# Reading the interface between a minibinder and a MoaD family protein

The target is a MoaD family protein from Heimdallarchaeum, possibly a single domain of it: MSSSLPSVTVLFYSKIKQLVGKKKIDLNSDSIEDLLQKLFTLFGRSLFDELMLDEGVIKPQWRIVVNGRNINLLSGLSTKLKGGDLIAIVPAIAGG

The starting design is a 78-residue minibinder: DEEEAEISLAEKRRIIRSLLSRVRRLLRNPKVSAYIRNNLKFYLHFLSELVQEDDDRDFVRLVRNFSDVLRDIARAVA

Here is the predicted structure of the unmutated complex.
Amino acid sequence: MSSSLPSVTVLFYSKIKQLVGKKKIDLNSDSIEDLLQKLFTLFGRSLFDELMLDEGVIKPQWRIVVNGRNINLLSGLSTKLKGGDLIAIVPAIAGG
Amino acid sequence: DEEEAEISLAEKRRIIRSLLSRVRRLLRNPKVSAYIRNNLKFYLHFLSELVQEDDDRDFVRLVRNFSDVLRDIARAVA
Repeated sequence: MSSSLPSVTVLFYSKIKQLVGKKKIDLNSDSIEDLLQKLFTLFGRSLFDELMLDEGVIKPQWRIVVNGRNINLLSGLSTKLKGGDLIAIVPAIAGG
Repeated sequence: DEEEAEISLAEKRRIIRSLLSRVRRLLRNPKVSAYIRNNLKFYLHFLSELVQEDDDRDFVRLVRNFSDVLRDIARAVA
């Protein structure tokens, strides 16, 4: 919930940047799953439709990177966040 | 734009080429697991995009983060 959560920065690239209308945003969030819910609340269904196959599954053309590490090397959507973390949502190379 | 803030475009390109060289060297190392190798291939793509990062502070943070990741991988397979 609210103000006790760590402050993190999210960087947007490519079509996600166009849909969101900005390069970056600061949010309070303690996990990737919580972060995504907040982003979908802020930017709506078009962001969800571009990023997600369904609830809980990121489309394969996108990667989420926390401080340089792809979340699939971490805990996926359950990856915990700390204050000052830098999250990038980046197009992947298909078939990669 | 034309502001010479902290890092010129030429310097950004030089830094990224250095990181790409490190990624390519790791990709040739047979001790790198298939799982890590797939992530190194993704880094080739993402590092190529970073040269376009407008905010120099964000650029520096991303470069440092990736350099640390590459260093950790290199140490693990040394």

The site centers on the target's strand residues L11, Y13, V65, L86, A88 and V90. Around them lie K23 and K24, the stretch from N67 to L73, and the tail from P91 onward. The binder meets this surface with its second and third helices and the acidic loop between them.

All structures and outcomes here are computed, with binding effects inferred from predicted complexes rather than measured. Each variant is made from the best design so far, compared with it, and carried forward only if predicted to improve on it.

## 1. E53S

The binder's loop residue E53 hydrogen-bonds to target Y13 and forms a salt bridge with target K23. Is E53S expected to enhance or reduce affinity?

Result: It is expected to reduce it greatly, and the complex cannot be modelled reliably. Serine probably lacks the reach and charge to hold these partners.

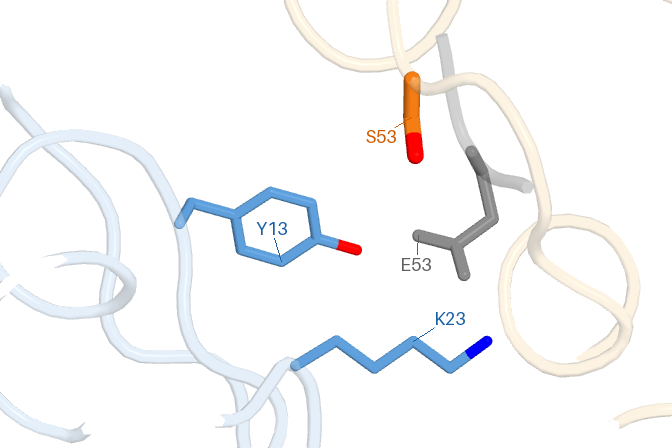
E53S beside target Y13 and K23, with the old side chain gray, the new one orange and target residues blue. In every panel, a dashed line is a polar contact in that particular model; the description keeps to bonds found in a majority of the models.

## 2. Y35L

Y35, in the binder's second helix, rests against target L73 and hydrogen-bonds to the backbone of target N72. Does Y35L gain or lose affinity?

Result: It gains a great deal of predicted affinity and is carried forward. Leucine keeps the L73 contact, while binder N39 acquires a hydrogen bond to N72. The smaller side chain may let the helix settle more comfortably.

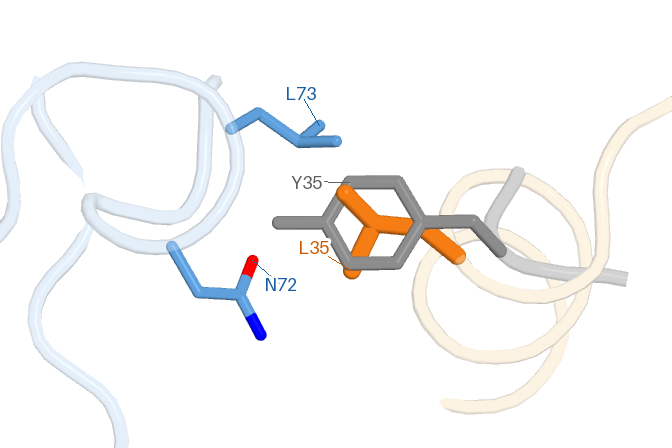
Y35L with target N72 and L73.

## 3. R61L/L62M

In the third helix, R61 hydrogen-bonds to the backbone of target G84 and lies against target L86, while L62 touches target L11 and L86. Would R61L/L62M give a stronger or weaker binder?

Result: Much weaker, by prediction. L61 loses the hydrogen bond and only grazes L86, and M62 retains L86 but loses L11. Either replacement could be responsible.

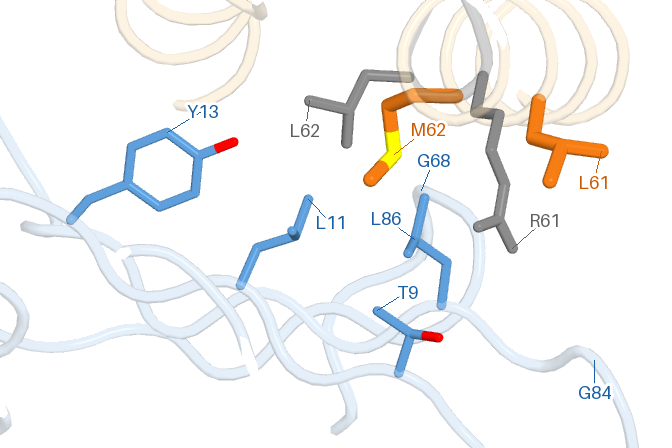
R61L/L62M near target L11, G84 and L86.

## 4. N65D

Binder N65, in the third helix, sits against target N67. Would you keep N65D or drop it?

Result: Drop it; predicted binding suffers. D65 still touches N67, and binder R61 gains a hydrogen bond there, so the contacts do not explain the loss.

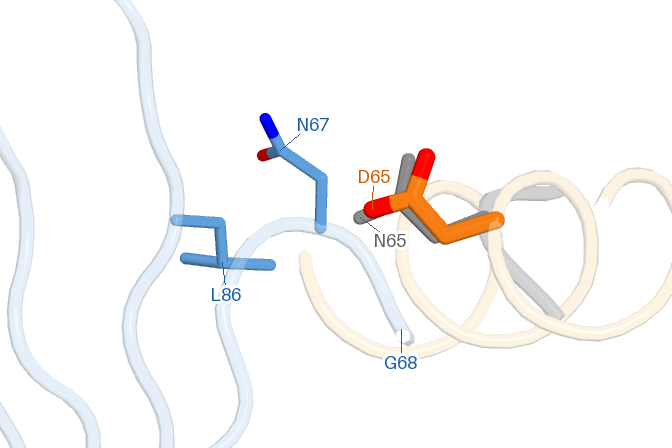
N65D with target N67, G68 and L86.

## 5. H45V

H45, in the second helix, lies along target A92, I93 and A94, hydrogen-bonding to the backbone of target P91, I93 and A94. Should H45V raise or lower affinity?

Result: It is expected to lower it. Valine keeps contact with I93 and A94 but loses A92 and the hydrogen bonds. It may be too small to cover this tail.

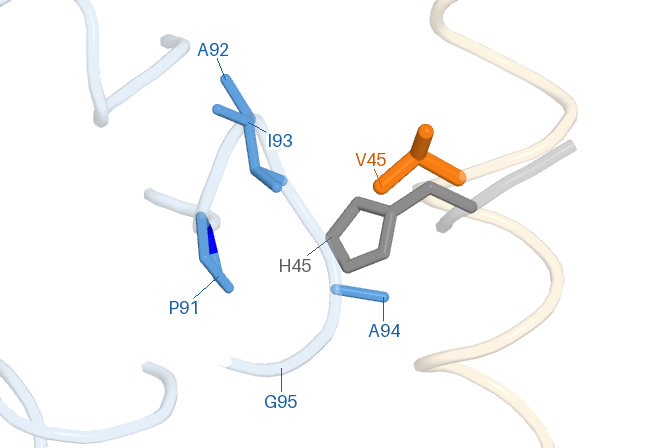
H45V beside target P91 through G95.

## 6. V69K/D72S

On the third helix, V69 touches target G68 and R69, and D72 forms a salt bridge with that arginine. Does V69K/D72S gain or lose affinity?

Result: It loses heavily in the prediction, which finds no dependable binding mode. Adding a positive charge and removing a negative one beside target R69 plausibly both hurt.

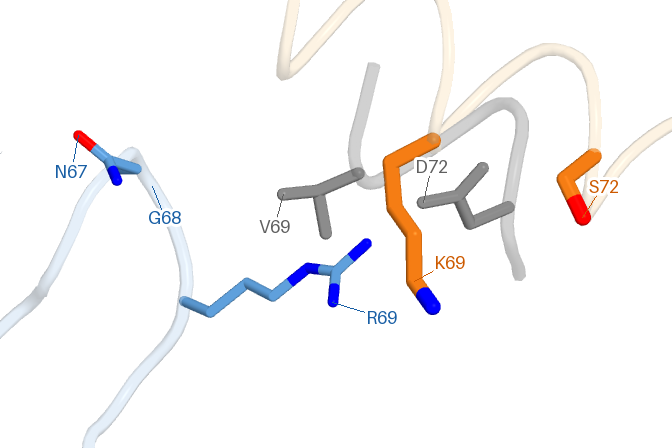
V69K/D72S with target N67, G68 and R69.

## 7. N39Q/F66Q

N39, in the second helix, hydrogen-bonds to target N70 and N72 and touches target L73. F66, in the third, covers target G68. Would N39Q/F66Q bind more strongly or more weakly?

Result: Far more weakly, as modelled, with the binder's placement uncertain. A longer amide may misalign the hydrogen bonds, or the ring over G68 may be missed.

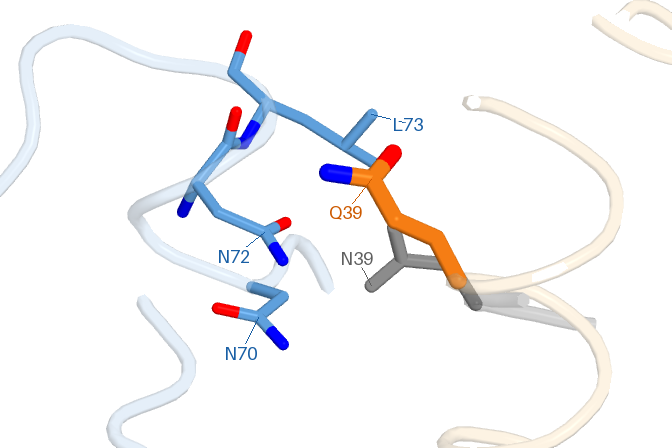
N39Q near target N70, N72 and L73, overlaid on the earlier design's pose.

## 8. F42Q

F42, in the second helix, nestles among target R63, V65, V90 and A92. Is F42Q worth keeping?

Result: No; predicted binding suffers badly, and no credible arrangement emerges. A polar amide is probably a poor substitute for a ring in this largely nonpolar patch.

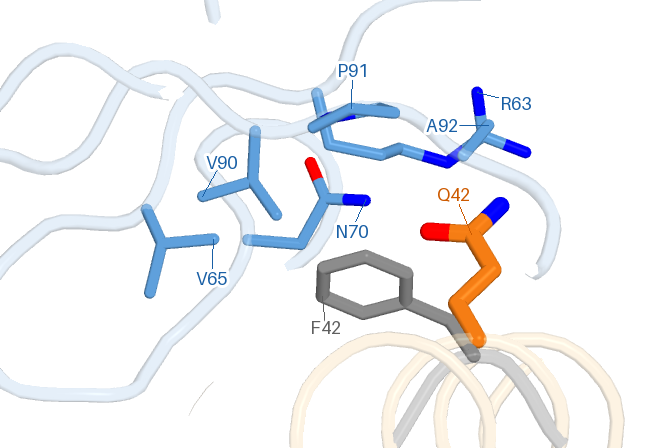
F42Q near target R63, V65, V90 and A92, overlaid on the earlier design's pose.

## 9. L35V/E53N

Binder L35 touches target L73, and binder E53 links target Y13 and K23. Is L35V/E53N expected to enhance or reduce affinity?

Result: A large reduction is expected. V35 still reaches L73 and N53 still bonds to Y13, but the K23 salt bridge passes to binder D54. That substitute may be inadequate, or valine may fit the helix less well.

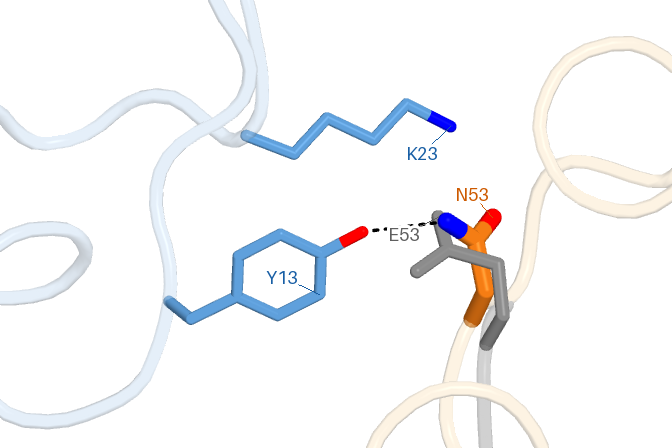
E53N with target Y13 and K23.

## 10. D54Q/D55I

In the binder's loop, D54 just brushes target K23, and D55 forms a salt bridge with target K24. Does D54Q/D55I gain or lose affinity?

Result: It loses much of its predicted affinity, and its position on the target is unresolved. Removing negative charge beside these lysines is a likely cause.

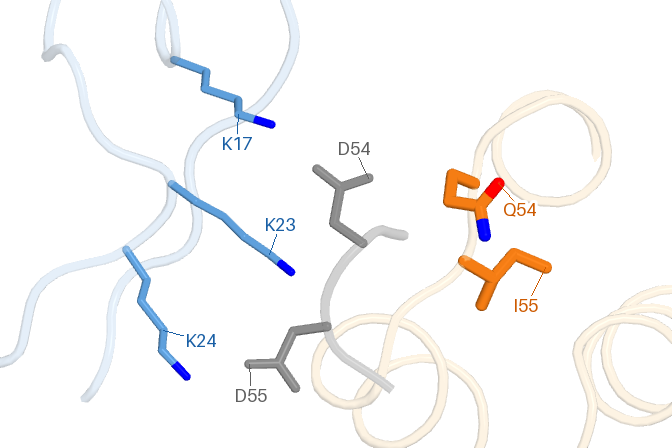
D54Q/D55I near target K17, K23 and K24, overlaid on the earlier design's pose.

## 11. E53K

Binder E53 still engages target Y13 and K23. Would E53K make a stronger or weaker binder?

Result: Weaker, by prediction. Lysine lies against Y13 but loses the hydrogen bond and salt bridge. Its long chain may salvage contact that serine cannot, though those variants have different parents.

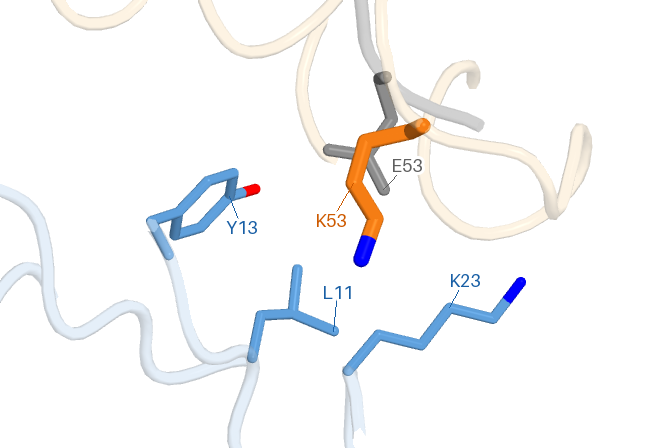
E53K with target L11, Y13 and K23.

## 12. F42I/D58H

Binder F42 fills the patch around target V65 and V90. D58, in the third helix, touches target L11 and pairs with target K24. Would you keep F42I/D58H or drop it?

Result: Drop it; predicted binding falls sharply, and the docking is unreliable. Isoleucine may underfill the patch, and histidine lacks the acid's charge, but their effects cannot be separated.

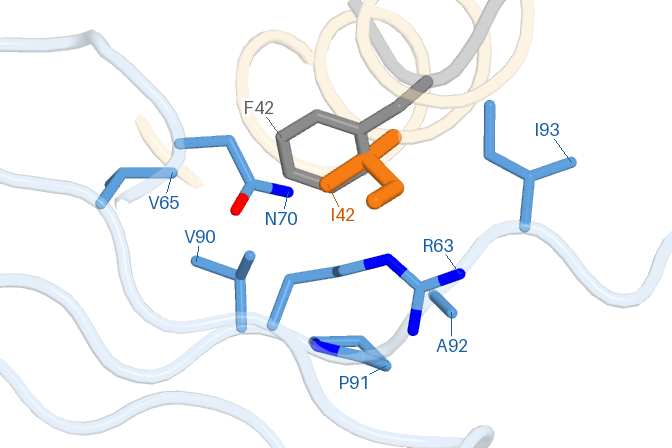
F42I near target R63, V65, V90 and A92.

## 13. H45Y

Binder H45 follows the target's tail, hydrogen-bonding to its backbone. Should H45Y raise or lower affinity?

Result: It is expected to do neither, so H45 stays. Tyrosine rests against target P91 and I93 without those hydrogen bonds. Its broad ring may compensate in a way valine cannot.

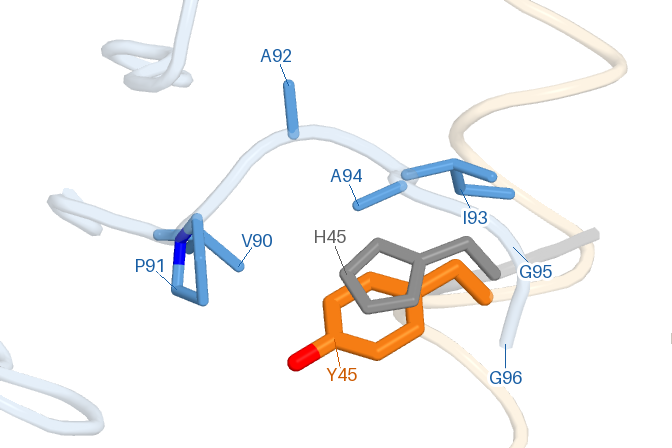
H45Y beside target V90 through G96.

## 14. L62Y

Binder L62 lies against target L11 and L86. Does L62Y gain or lose affinity?

Result: The prediction is a large loss, with no trustworthy model of the complex. Tyrosine is probably too bulky or too polar for this spot.

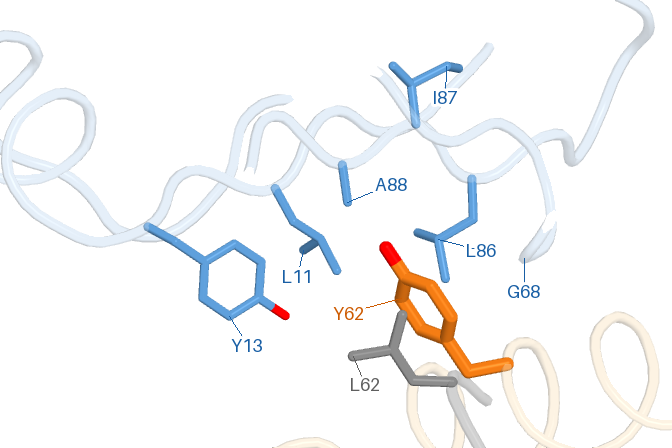
L62Y near target L11, Y13, L86 and A88.

## 15. H45Y/D58E

Binder H45 holds the target's tail, while binder D58 contacts target L11 and K24. Would H45Y/D58E bind more strongly or more weakly?

Result: More weakly, as modelled. Y45 lies along the tail and E58 keeps both partners, but binder D55 loses its salt bridge to K24. Since H45Y alone is neutral, the longer acid is the likelier cause.

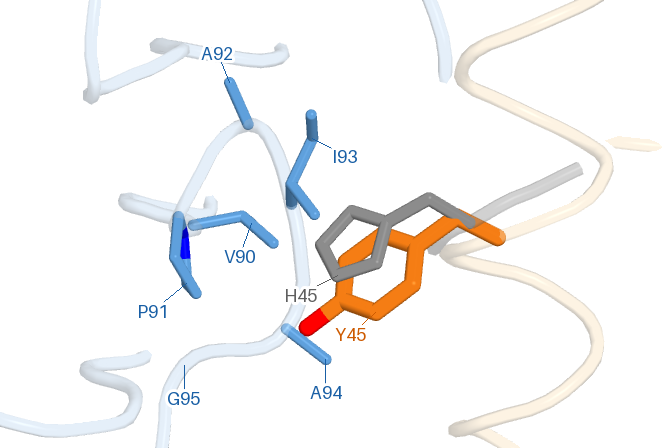
H45Y beside target V90 through G95.

## 16. E49M/D54E

E49, in the second helix, only skims target A94 and G95, and loop residue D54 does the same with target K23. Is E49M/D54E worth keeping?

Result: Yes; predicted binding improves, and both replacements are carried forward. M49 settles against target Y13 and P91, and E54 forms a salt bridge with target K17. Added nonpolar contact and longer acidic reach could each contribute.

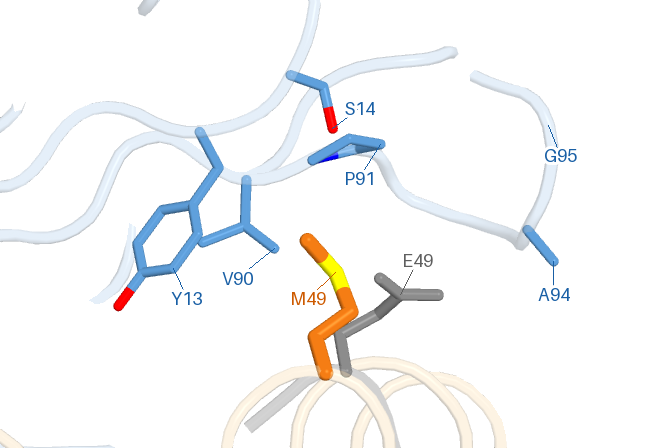
E49M near target Y13, P91, A94 and G95.

## 17. N39F/F46I

Binder N39 hydrogen-bonds to target N70 and N72. F46, on the same helix, contacts target Y13, V65, A88 and V90. Is N39F/F46I expected to enhance or reduce affinity?

Result: It is expected to reduce it severely, leaving the binding mode in doubt. Phenylalanine cannot supply the amide's hydrogen bonds, and isoleucine may cover less of the central patch.

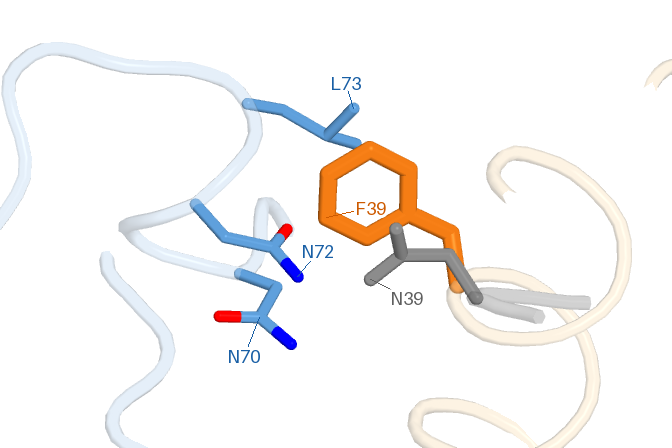
N39F near target N70, N72 and L73, overlaid on the earlier design's pose.

## 18. N65D/D68R

Binder N65 touches target N67, while D68, a helical turn away, has no consistent target contact. Does N65D/D68R gain or lose affinity?

Result: It gains predicted affinity, and both replacements are kept. D65 stays against N67, and R68 has no lasting partner on the target. Binder R61 gains a hydrogen bond to target N67, as with N65D alone, and binder Y43 gains one to the backbone of target N70. R68 may turn repulsion between nearby acids into attraction within the helix, but E49M/D54E is now present too, so the cause is uncertain.

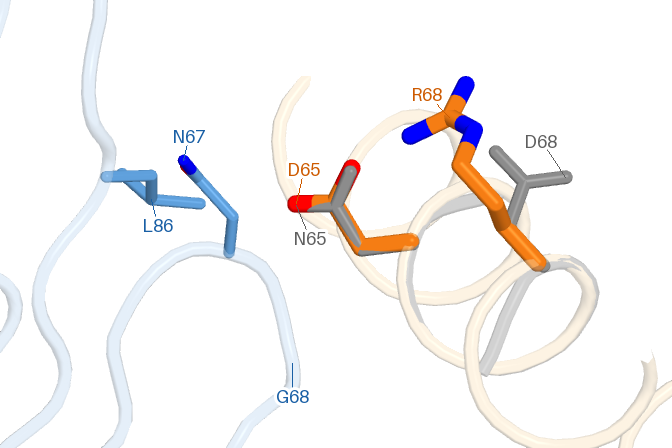
N65D/D68R with target N67, G68 and L86.

## What this target wants from a binder

The best design overall carries Y35L/E49M/D54E/N65D/D68R: DEEEAEISLAEKRRIIRSLLSRVRRLLRNPKVSALIRNNLKFYLHFLSMLVQEEDDRDFVRLVRDFSRVLRDIARAVA

Its interface is modelled with confidence, and it is predicted to bind far better than the starting design.

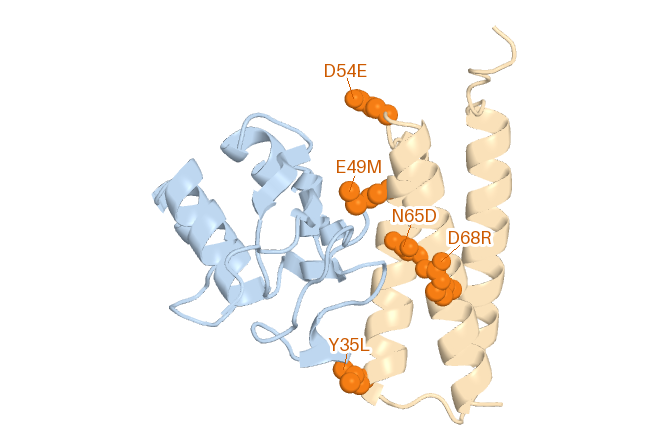
The final complex, with the target pale blue, the binder pale orange and side chains that differ from the start as orange spheres.

The predictions favor a nonpolar center, with binder F42 and F46 over target V65 and V90, and binder L62 against target L11 and L86. Binder M49 extends this cover to target Y13 and P91. At the edge, leucine suits binder position 35 better than tyrosine, and either histidine or tyrosine serves at position 45.

Around that center, they favor matched polar partners. Binder E53 faces target K23, binder D55 and D58 face target K24, and binder D72 faces target R69. Binder N39, Y43 and R61 supply hydrogen bonds, while binder F66 and V69 cover target G68. Several of these roles rest only on paired replacements or modelled contacts.

The predictions argue against a polar side chain at binder position 42, a bulky ring at 62, a small side chain at 45, and stripping acids from the loop. D65 is favored only in the design that also carries R68, M49 and E54, so a replacement should be judged together with its surroundings.